# Side-chain edits to a nanobody directed at a bacterial nucleotidyl transferase domain protein

The target was a bacterial polymerase nucleotidyl transferase domain-containing protein.

Target sequence: MDNPNLTKNQKAALQGYLGILQRNYQDKILQVVLFGSVARGECDQESDIDLLVVLKNGDRRLRDEISMASFDLILKYDVILSPMVMDRETYEWHKRYKDPLYNSIKKDGIDLWMKR

Starting nanobody, numbered sequentially rather than by an antibody scheme: QVQLVESGGGLVQTGGSLRLSCAASGRTSSIYNMGWFRQAPGKEREFVSSITLKLGLTFYANSVKGRFTISRDNAKNTVYLQMNSLKAEDTAVYYCAAVRRPVYEGLRASDVDYWGQGTQVTVSS

Computed backbone of the complex, before any changes:
């Protein structure tokens, strides 16, 4: 089972973002999953840090807030942090149809959030 | 059930270094964070440092930043605390801690699911 190799700045950005999510949005979030090349250990300093963030309830303002929370960290650490934020119903659609996103999460995803 | 075994404590002079180890055994797949707390006589147990096992994200109490470094070896289910530039104030029993949920900030004692038995660190002048 591969552990990702993140640079110091990538770790700092990810740590900052996960901290924000946990402090401010813990009760709104169902799941956070690292996926893509970083999750596979096939990354370098210019690789996207791809995160799936699944919310318990659909709320466009909340999705925008959580997505925008990454912006200051991207600038501060000069990294590419790419949260893909969606509600549970939208993600269930991806799971039902087993599309490329779902397959990537299932194959290589690293669960960063909780039990379930 | 998880068991934590600390080692590496001892007596050292001010300015010296020690390296603590904590090996986890049992149902370790449920552990998300490991770390260190310390307790001096008559004081509450306080957070020192922690690391997330999946990604290696690290957290430090302000009093130890720049002097202590936490690291992990997931193949051995072991975390290490390298303690440099030790001060008399660092004298305490150091406890390994393990947490069954991810925490992306410094740990509170209430977060901890498993404790080690502790190892004494004594810094003399």
């Amino acid at each position: 089972m591969d552990n990702p190799n993140l640079t110091k700045n990538q770790k700092a950005a990810l740590q900052g973002y996960l901290g924000i999510l946990q402090r401010n949005y813990q009760d709104k979030i169902l799941q956070v999953v690292l996926f893509g090349s970083v999750a596979r250990g096939e990354c370098d300093q210019e690789s996207d840090i791809d995160l799936l963030v699944v919310l318990k309830n659909g709320d466009r303002r909340l999705r925008d807030e959580i997505s925008m929370a990454s912006f200051d960290l991207i600038l501060k650490y000069d990294v590419i942090l790419s949260p893909m934020v969606m509600d549970r119903e939208t993600y269930e659609w991806h799971k039902r149809y087993k599309d490329p996103l779902y397959n990537s999460i299932k194959k290589d995803g690293i669960d960063l959030w909780m039990k379930r | 059930q998880v068991q934590l075994v600390e080692s590496g404590g001892g007596l050292v002079q001010t300015g010296g270094s020690l390296r603590l180890s904590c090996a986890a055994s049992g149902r370790t797949s449920s552990i998300y964070n490991m770390g260190w707390f310390r307790q001096a006589p008559g004081k509450e147990r306080e957070f020192v440092s922690s690391i997330t096992l999946k990604l290696g994200l690290t957290f430090y109490a302000n009093s130890v930043k720049g002097r202590f470094t936490i690291s992990r070896d997931n193949a051995k289910n072991t975390v290490y605390l390298q303690m440099n530039s030790l001060k008399a104030e660092d004298t305490a029993v150091y406890y390994c801690a393990a947490v069954r949920r991810p925490v992306y900030e410094g740990l509170r004692a209430s977060d901890v699911d498993y404790w080690g038995q502790g190892t004494q660190v004594t810094v003399s002048s």

All structures and binding effects described here were computed, and experiments might show otherwise.

## Step 1: R101K

The starting nanobody served as the first template, the design on which edits were made. Its CDR3 residue R101, which rested against target M114, was changed to lysine. With R101K in place, the binder was predicted to hold the target about as before. K101 only grazed M114, while binder Y104 gained a contact with target W113. The arginine thus appeared dispensable, but the edit offered no advantage and was not kept.

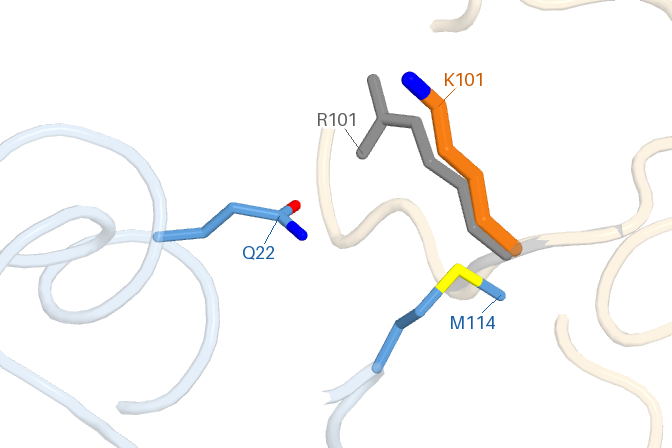
R101K beside target Q22 and M114, with the old side chain in gray, the new one in orange and target residues in blue. Throughout, dashed lines are the polar contacts of just the one model drawn; the text follows the consensus of the predictions, so the two can differ.

## Step 2: K54N/P102Y/Y104F

In CDR2, K54 lay against target I110 and hydrogen-bonded to the backbone of target D111. In CDR3, P102 touched target W113 and M114, while Y104 touched target L18 and L112 and bonded to the L112 backbone. Both CDR3 residues also made backbone hydrogen bonds to target Q22. In the K54N/P102Y/Y104F variant, the modelled interaction was greatly weakened.

The Q22 bonds survived, but those to D111 and L112 did not. N54 only brushed the target's N-terminus, Y102 lay on target L112, F104 met target L18 and W113, and binder R101 left target M114. Phenylalanine lacks the tyrosine hydroxyl, which probably explained the missing L112 bond, although the overall loss could not be assigned to one edit. The template was retained.

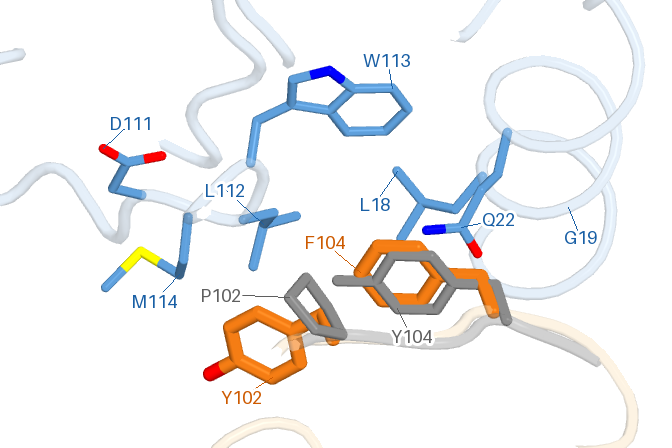
Y104F and P102Y among target L18, Q22, L112, W113 and M114.

## Step 3: P102K/G106N/R108L

Of these CDR3 positions, only P102 had steady partners, namely target Q22, W113 and M114. For P102K/G106N/R108L, predicted binding moved sharply downward, and the edits were dropped. No reliable bound arrangement emerged. The lysine was the natural suspect because it alone replaced a contact residue, though the other edits could have altered the loop's shape.

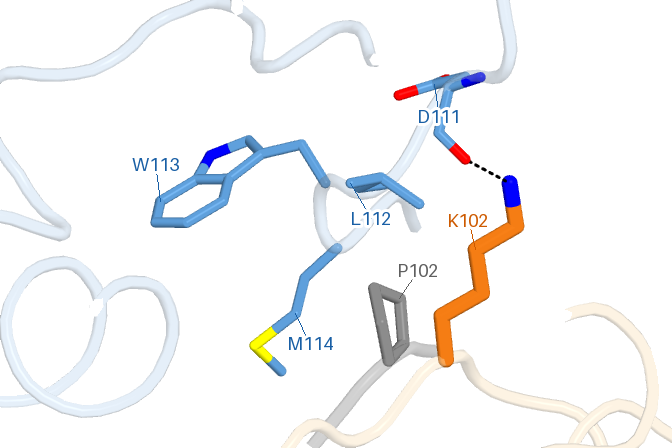
P102K near target D111, L112, W113 and M114.

## Step 4: L55M

L55 in CDR2, here changed to methionine, sat against a hydrophobic cluster of target L14, L34 and L112. Once it carried L55M, the binder was expected to bind far more loosely, and it could not be placed on the target with any certainty. Since methionine is also nonpolar, the site probably depended on leucine's compact, branched shape as well as its hydrophobicity. Leucine stayed.

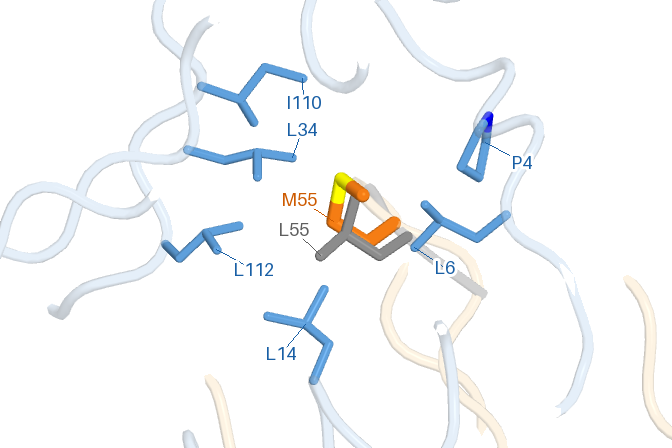
L55M with target L14, L34, I110 and L112.

## Step 5: F59Q/R101K/V103L

Binder F59 leaned on target Q15 and R101 on target M114, while V103 scarcely reached target Q22. In the F59Q/R101K/V103L variant, the predicted interaction was essentially preserved. Each new residue kept its predecessor's partner, and binder E105 gained a contact with target G19. These positions seemed tolerant, with no strict need for an aromatic ring at 59. None of the edits was carried forward.

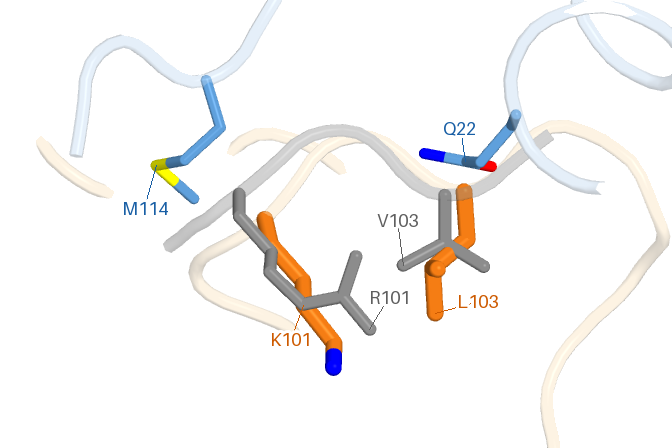
R101K and V103L beside target Q22 and M114.

## Step 6: L55H

Histidine replaced binder L55 at its contact with target L14, L34 and L112. The computed effect of L55H on binding was steeply downward, and no dependable complex was obtained. A polar ring among three leucines would probably give up hydrogen bonds to water without finding replacements, and its flat shape also differs from leucine's. The template was unchanged.

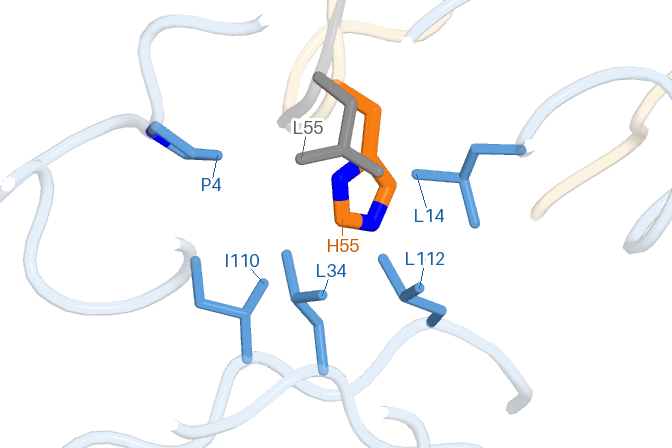
L55H laid onto the template's pose, with target P4, L14, L34, I110 and L112.

## Step 7: P102K

Lysine alone replaced binder P102, which lay on target W113 and M114 and bonded through its backbone to target Q22. With P102K, the binder was predicted to bind much more loosely, leaving no trustworthy contacts to examine. This edit was therefore sufficient to produce a loss like that in step 3, and it was discarded. A long, charged side chain may have been hard to accommodate against this largely nonpolar patch.

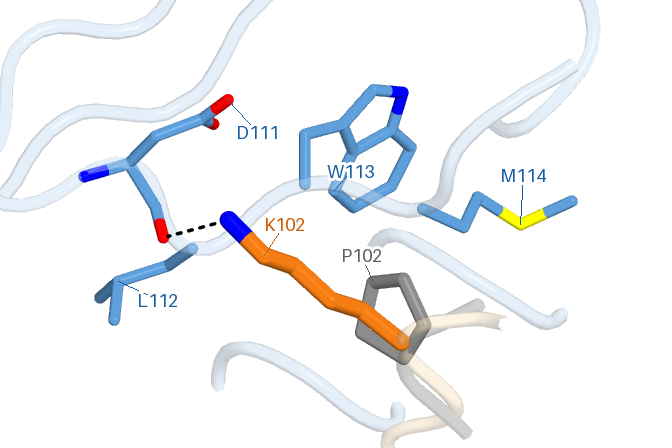
P102K alongside target residues D111 to M114.

## Step 8: L57V/F59H/Y104R

Binder L57 touched target K11 and Q15, F59 shared Q15, and Y104 engaged target L18, Q22 and L112. In the L57V/F59H/Y104R variant, the modelled interaction was severely weakened, and the binding geometry was unresolved. Arginine would have brought a charge to the leucines that had met the tyrosine ring, a plausible cause that could not be separated from the CDR2 edits. All three were set aside.

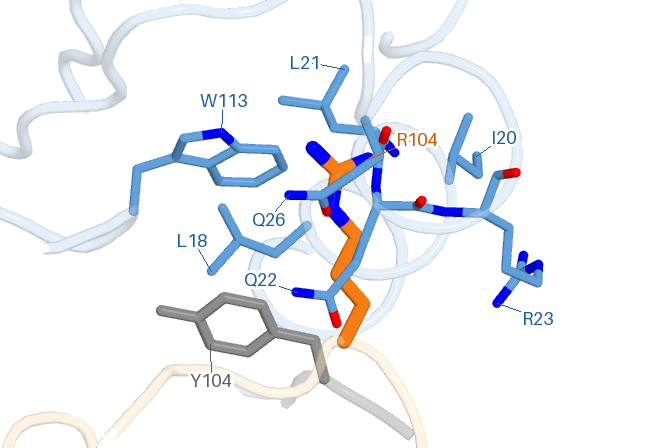
Y104R laid onto the template's pose, near target L18, Q22, R23 and W113.

## Step 9: G56A/L57A/Y104I

Binder G56 skimmed target K11, L57 lay along target K11 and Q15, and Y104 bridged target L18 and L112 while bonding to Q22. For G56A/L57A/Y104I, predicted binding fell a long way, with no well-defined placement of the binder. Alanine could have strained the turn at 56 or left too little surface at 57, and isoleucine offered neither ring nor hydroxyl at 104. Any of these might have contributed, and the template stood.

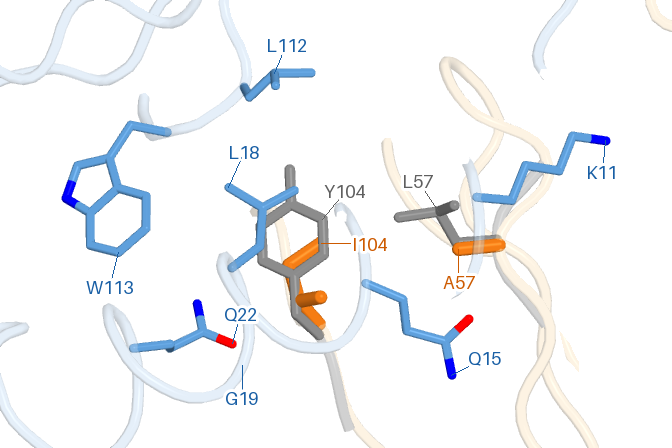
Y104I and L57A laid onto the template's pose, with target K11, Q15, L18, Q22 and L112.

## Step 10: K54R/L55G/L57E

These edits all fell in CDR2, where K54 met target I110 and D111, L55 met the target's leucine cluster, and L57 met target K11 and Q15. Carrying K54R/L55G/L57E, the binder was expected to hold the target far more loosely, and no credible complex resulted. Removal of the L55 side chain was a likely contributor, given steps 4 and 6. Any attraction between E57 and target K11 apparently failed to compensate, and the edits were dropped.

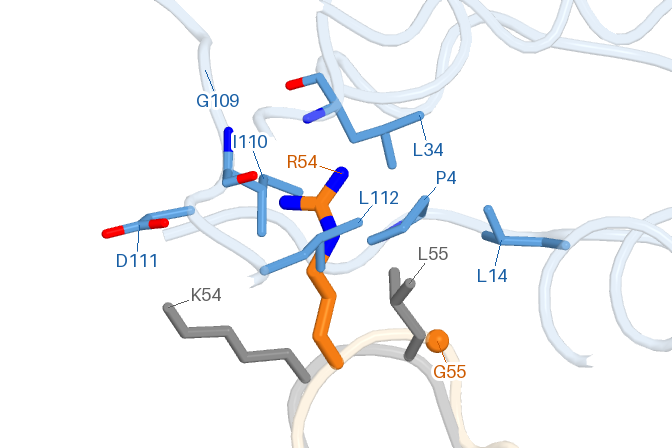
K54R and L55G laid onto the template's pose, with target L14, L34, I110, D111 and L112.

## Step 11: Y104D

Aspartate replaced binder Y104, which contacted target L18 and L112 and hydrogen-bonded to target Q22 and the L112 backbone. In the Y104D variant, the predicted interaction was drastically weakened, and the binder's position became uncertain. As a single edit, this showed that position 104 mattered in its own right. Aspartate was probably too short to reach the L112 backbone and too costly to bury against leucines. Tyrosine was kept.

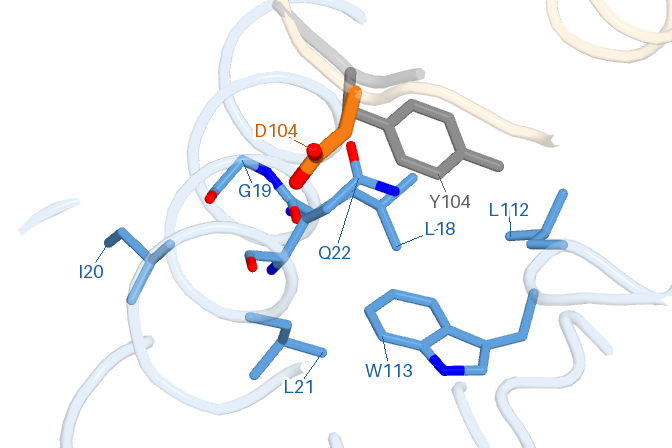
Y104D laid onto the template's pose, among target L18, Q22, L112 and W113.

## Step 12: K54N/F59Y/P102N

In the template, K54 engaged target I110 and D111, F59 touched target Q15, and P102 met target Q22, W113 and M114. For K54N/F59Y/P102N, the direction of predicted binding was upward, and this variant became the template.

N54 now rested on target L112, and Y59 stayed against Q15. N102 kept the backbone bond to Q22 and exchanged the proline's nonpolar contacts for a hydrogen bond to the L112 backbone. A small, neutral amide may have suited this site better than lysine had, although the gain belonged to the three edits together. K54N had also appeared in step 2, which illustrated why an unfavorable combination does not rule out each of its members.

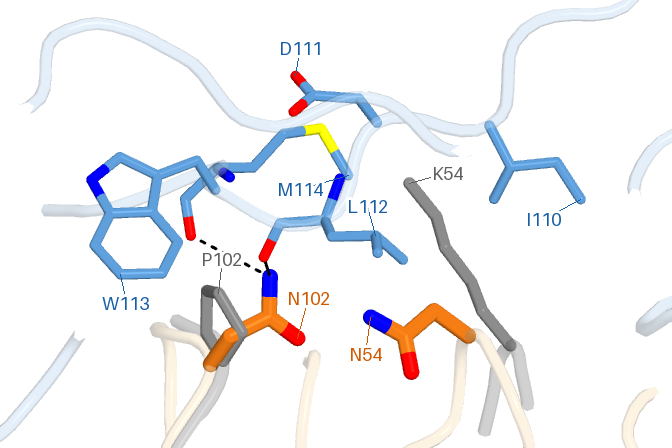
P102N and K54N along target residues I110 to M114.

## Step 13: R100E

R100 in CDR3, which made only glancing contact with target R116, was changed to glutamate. Once R100E was introduced, the binder was predicted to bind more tightly, and the edit joined the template. E100 had no persistent target partner, so direct contacts did not explain the gain. Reversing the charge may have relieved repulsion from target K115 and R116, since electrostatic forces act beyond touching distance.

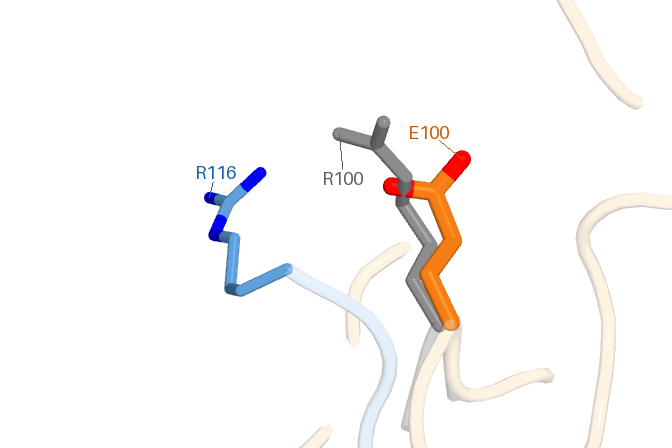
R100E and target R116.

## Step 14: Y104I

Isoleucine replaced Y104, which in the updated template lay against target L18, L112 and W113 and still bonded to target Q22 and the L112 backbone. In the Y104I variant, the computed interaction was greatly weakened, with no reliable binding mode. Hydrophobicity alone thus seemed insufficient here, probably because the site called for tyrosine's reach, flat ring and hydroxyl. The edit was rejected.

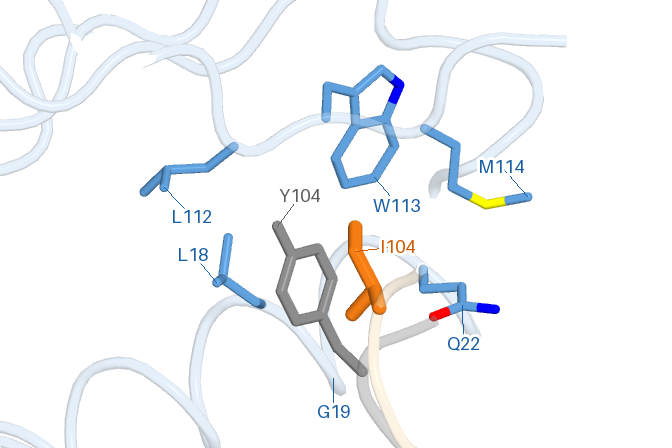
Y104I among target L18, Q22, L112 and W113.

## Step 15: L57S/T58R/R101Y

Binder L57 covered target K11, L14 and Q15, the T58 backbone bonded to Q15, and R101 lightly brushed target Q22, Q26 and M114. For L57S/T58R/R101Y, predicted binding turned strongly downward, and the complex was poorly defined. Serine would have offered much less nonpolar surface to the target helix, and arginine might have disturbed the adjacent backbone bond, but neither effect was isolated. The template was retained.

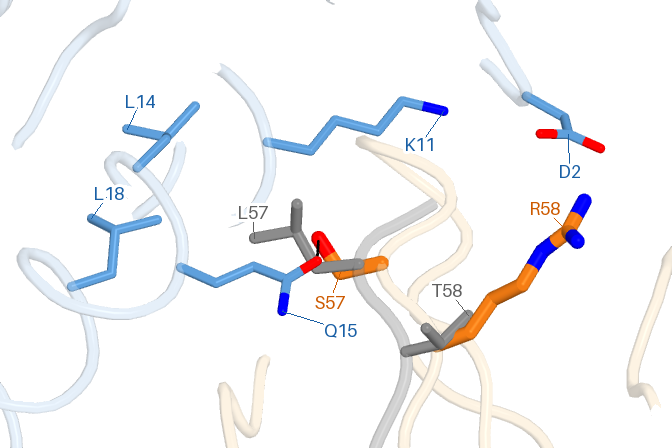
L57S and T58R beside target K11, L14, Q15 and L18.

## Step 16: Y59F/Y104F/A109E

Binder Y59 touched target Q15, Y104 occupied its site among target L18, L112 and W113, and A109 had no regular partner. With Y59F/Y104F/A109E, the binder was expected to bind far more loosely and could not be positioned reliably. Because phenylalanine at 59 had been accommodated in the starting design, suspicion fell on the missing hydroxyl at 104 or the new charge at 109. The edits were not kept.

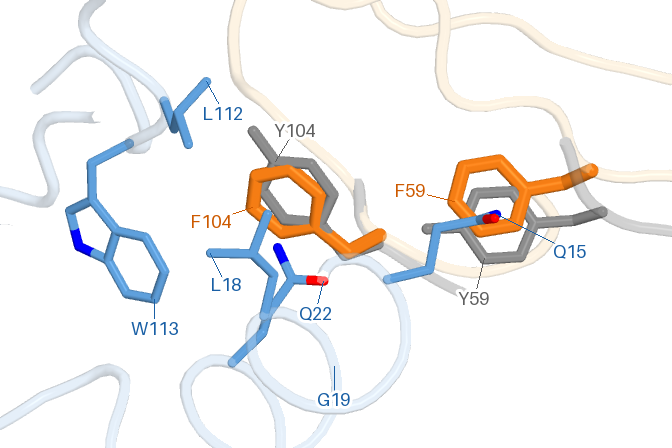
Y104F and Y59F with target Q15, L18, Q22, L112 and W113.

## Step 17: Y32F

Y32 in CDR1, which made no lasting contact with the target, was changed to phenylalanine. In the Y32F variant, the modelled interaction remained about the same. F32 likewise stayed clear of the target, suggesting that this hydroxyl had little part in recognition. The template kept its tyrosine.

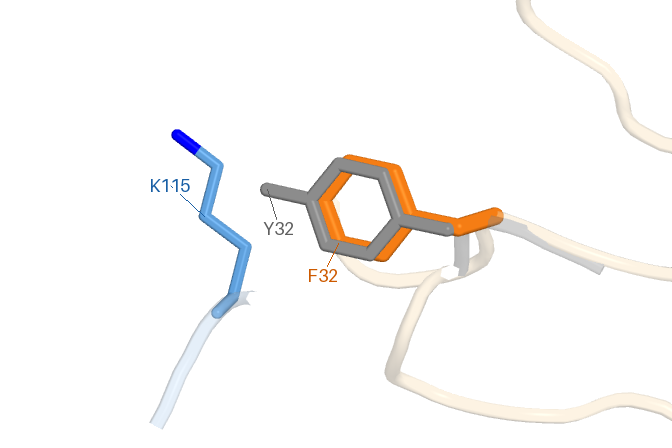
Y32F and target K115.

## Step 18: Y59F/N102Y/Y104F

Binder Y59 rested on target Q15, and N102 in this template retained only its backbone bond to target Q22. Y104 engaged target L18, Q22, L112 and W113. For Y59F/N102Y/Y104F, predicted binding dropped steeply, and the edits were discarded.

The binder shifted on the target. Y102 took over much of the former role of Y104, touching L18 and L112 and bonding to the L112 backbone. F104 moved to target K11, L14, Q15 and L18, with a backbone bond to Q15. Binder N54 and L55 gained contacts with target D111 and I110, respectively, but L57 lost K11 and Q15, and T58 and F59 also parted from Q15. The site beside L112 seemed to prefer a tyrosine even at the expense of CDR2's hold on the helix, though the edits were not tested separately.

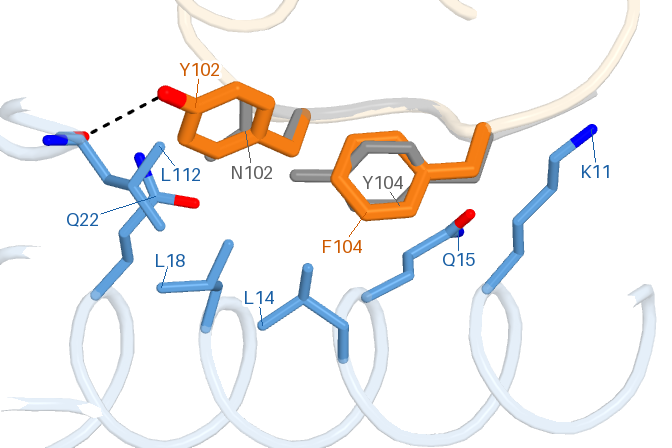
Y104F and N102Y, with the earlier binder laid onto the new pose, near target K11, L14, Q15, L18, Q22 and L112.

## The K54N/F59Y/R100E/P102N design

The best design combined the edits of steps 12 and 13 and was predicted to bind far better than the starting nanobody, through a well-defined interface.

Final sequence: QVQLVESGGGLVQTGGSLRLSCAASGRTSSIYNMGWFRQAPGKEREFVSSITLNLGLTYYANSVKGRFTISRDNAKNTVYLQMNSLKAEDTAVYYCAAVERNVYEGLRASDVDYWGQGTQVTVSS

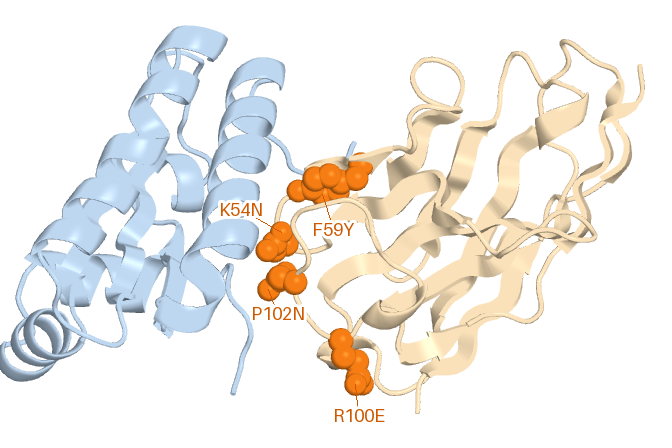
The whole final complex, with the target in pale blue, the binder in pale orange and the side chains that differ from the start as orange spheres.

The predictions favored a binder that spanned the target's helical face from K11 to Q22 and its loop around L112. The clearest requirements were tyrosine at binder position 104, combining nonpolar contact with a hydrogen bond to the L112 backbone, and leucine at 55, which in the final design also lay on L112. Binder L57 covered target K11, L14 and Q15, and every variant that replaced it fared much worse, although always alongside other edits. Backbone hydrogen bonds from binder T58 to target Q15, and from binder N102 and Y104 to target Q22, completed this core.

Around it, the predictions favored asparagines at binder positions 54 and 102 with tyrosine at 59, as a set, and glutamate over arginine at 100. Positions 32, 101 and 103 tolerated conservative edits. The choices to avoid were methionine or histidine at 55, lysine at 102, and aspartate or isoleucine at 104. Tyrosine at 102 and phenylalanine or arginine at 104 also appeared unfavorable, though only combinations supported that conclusion.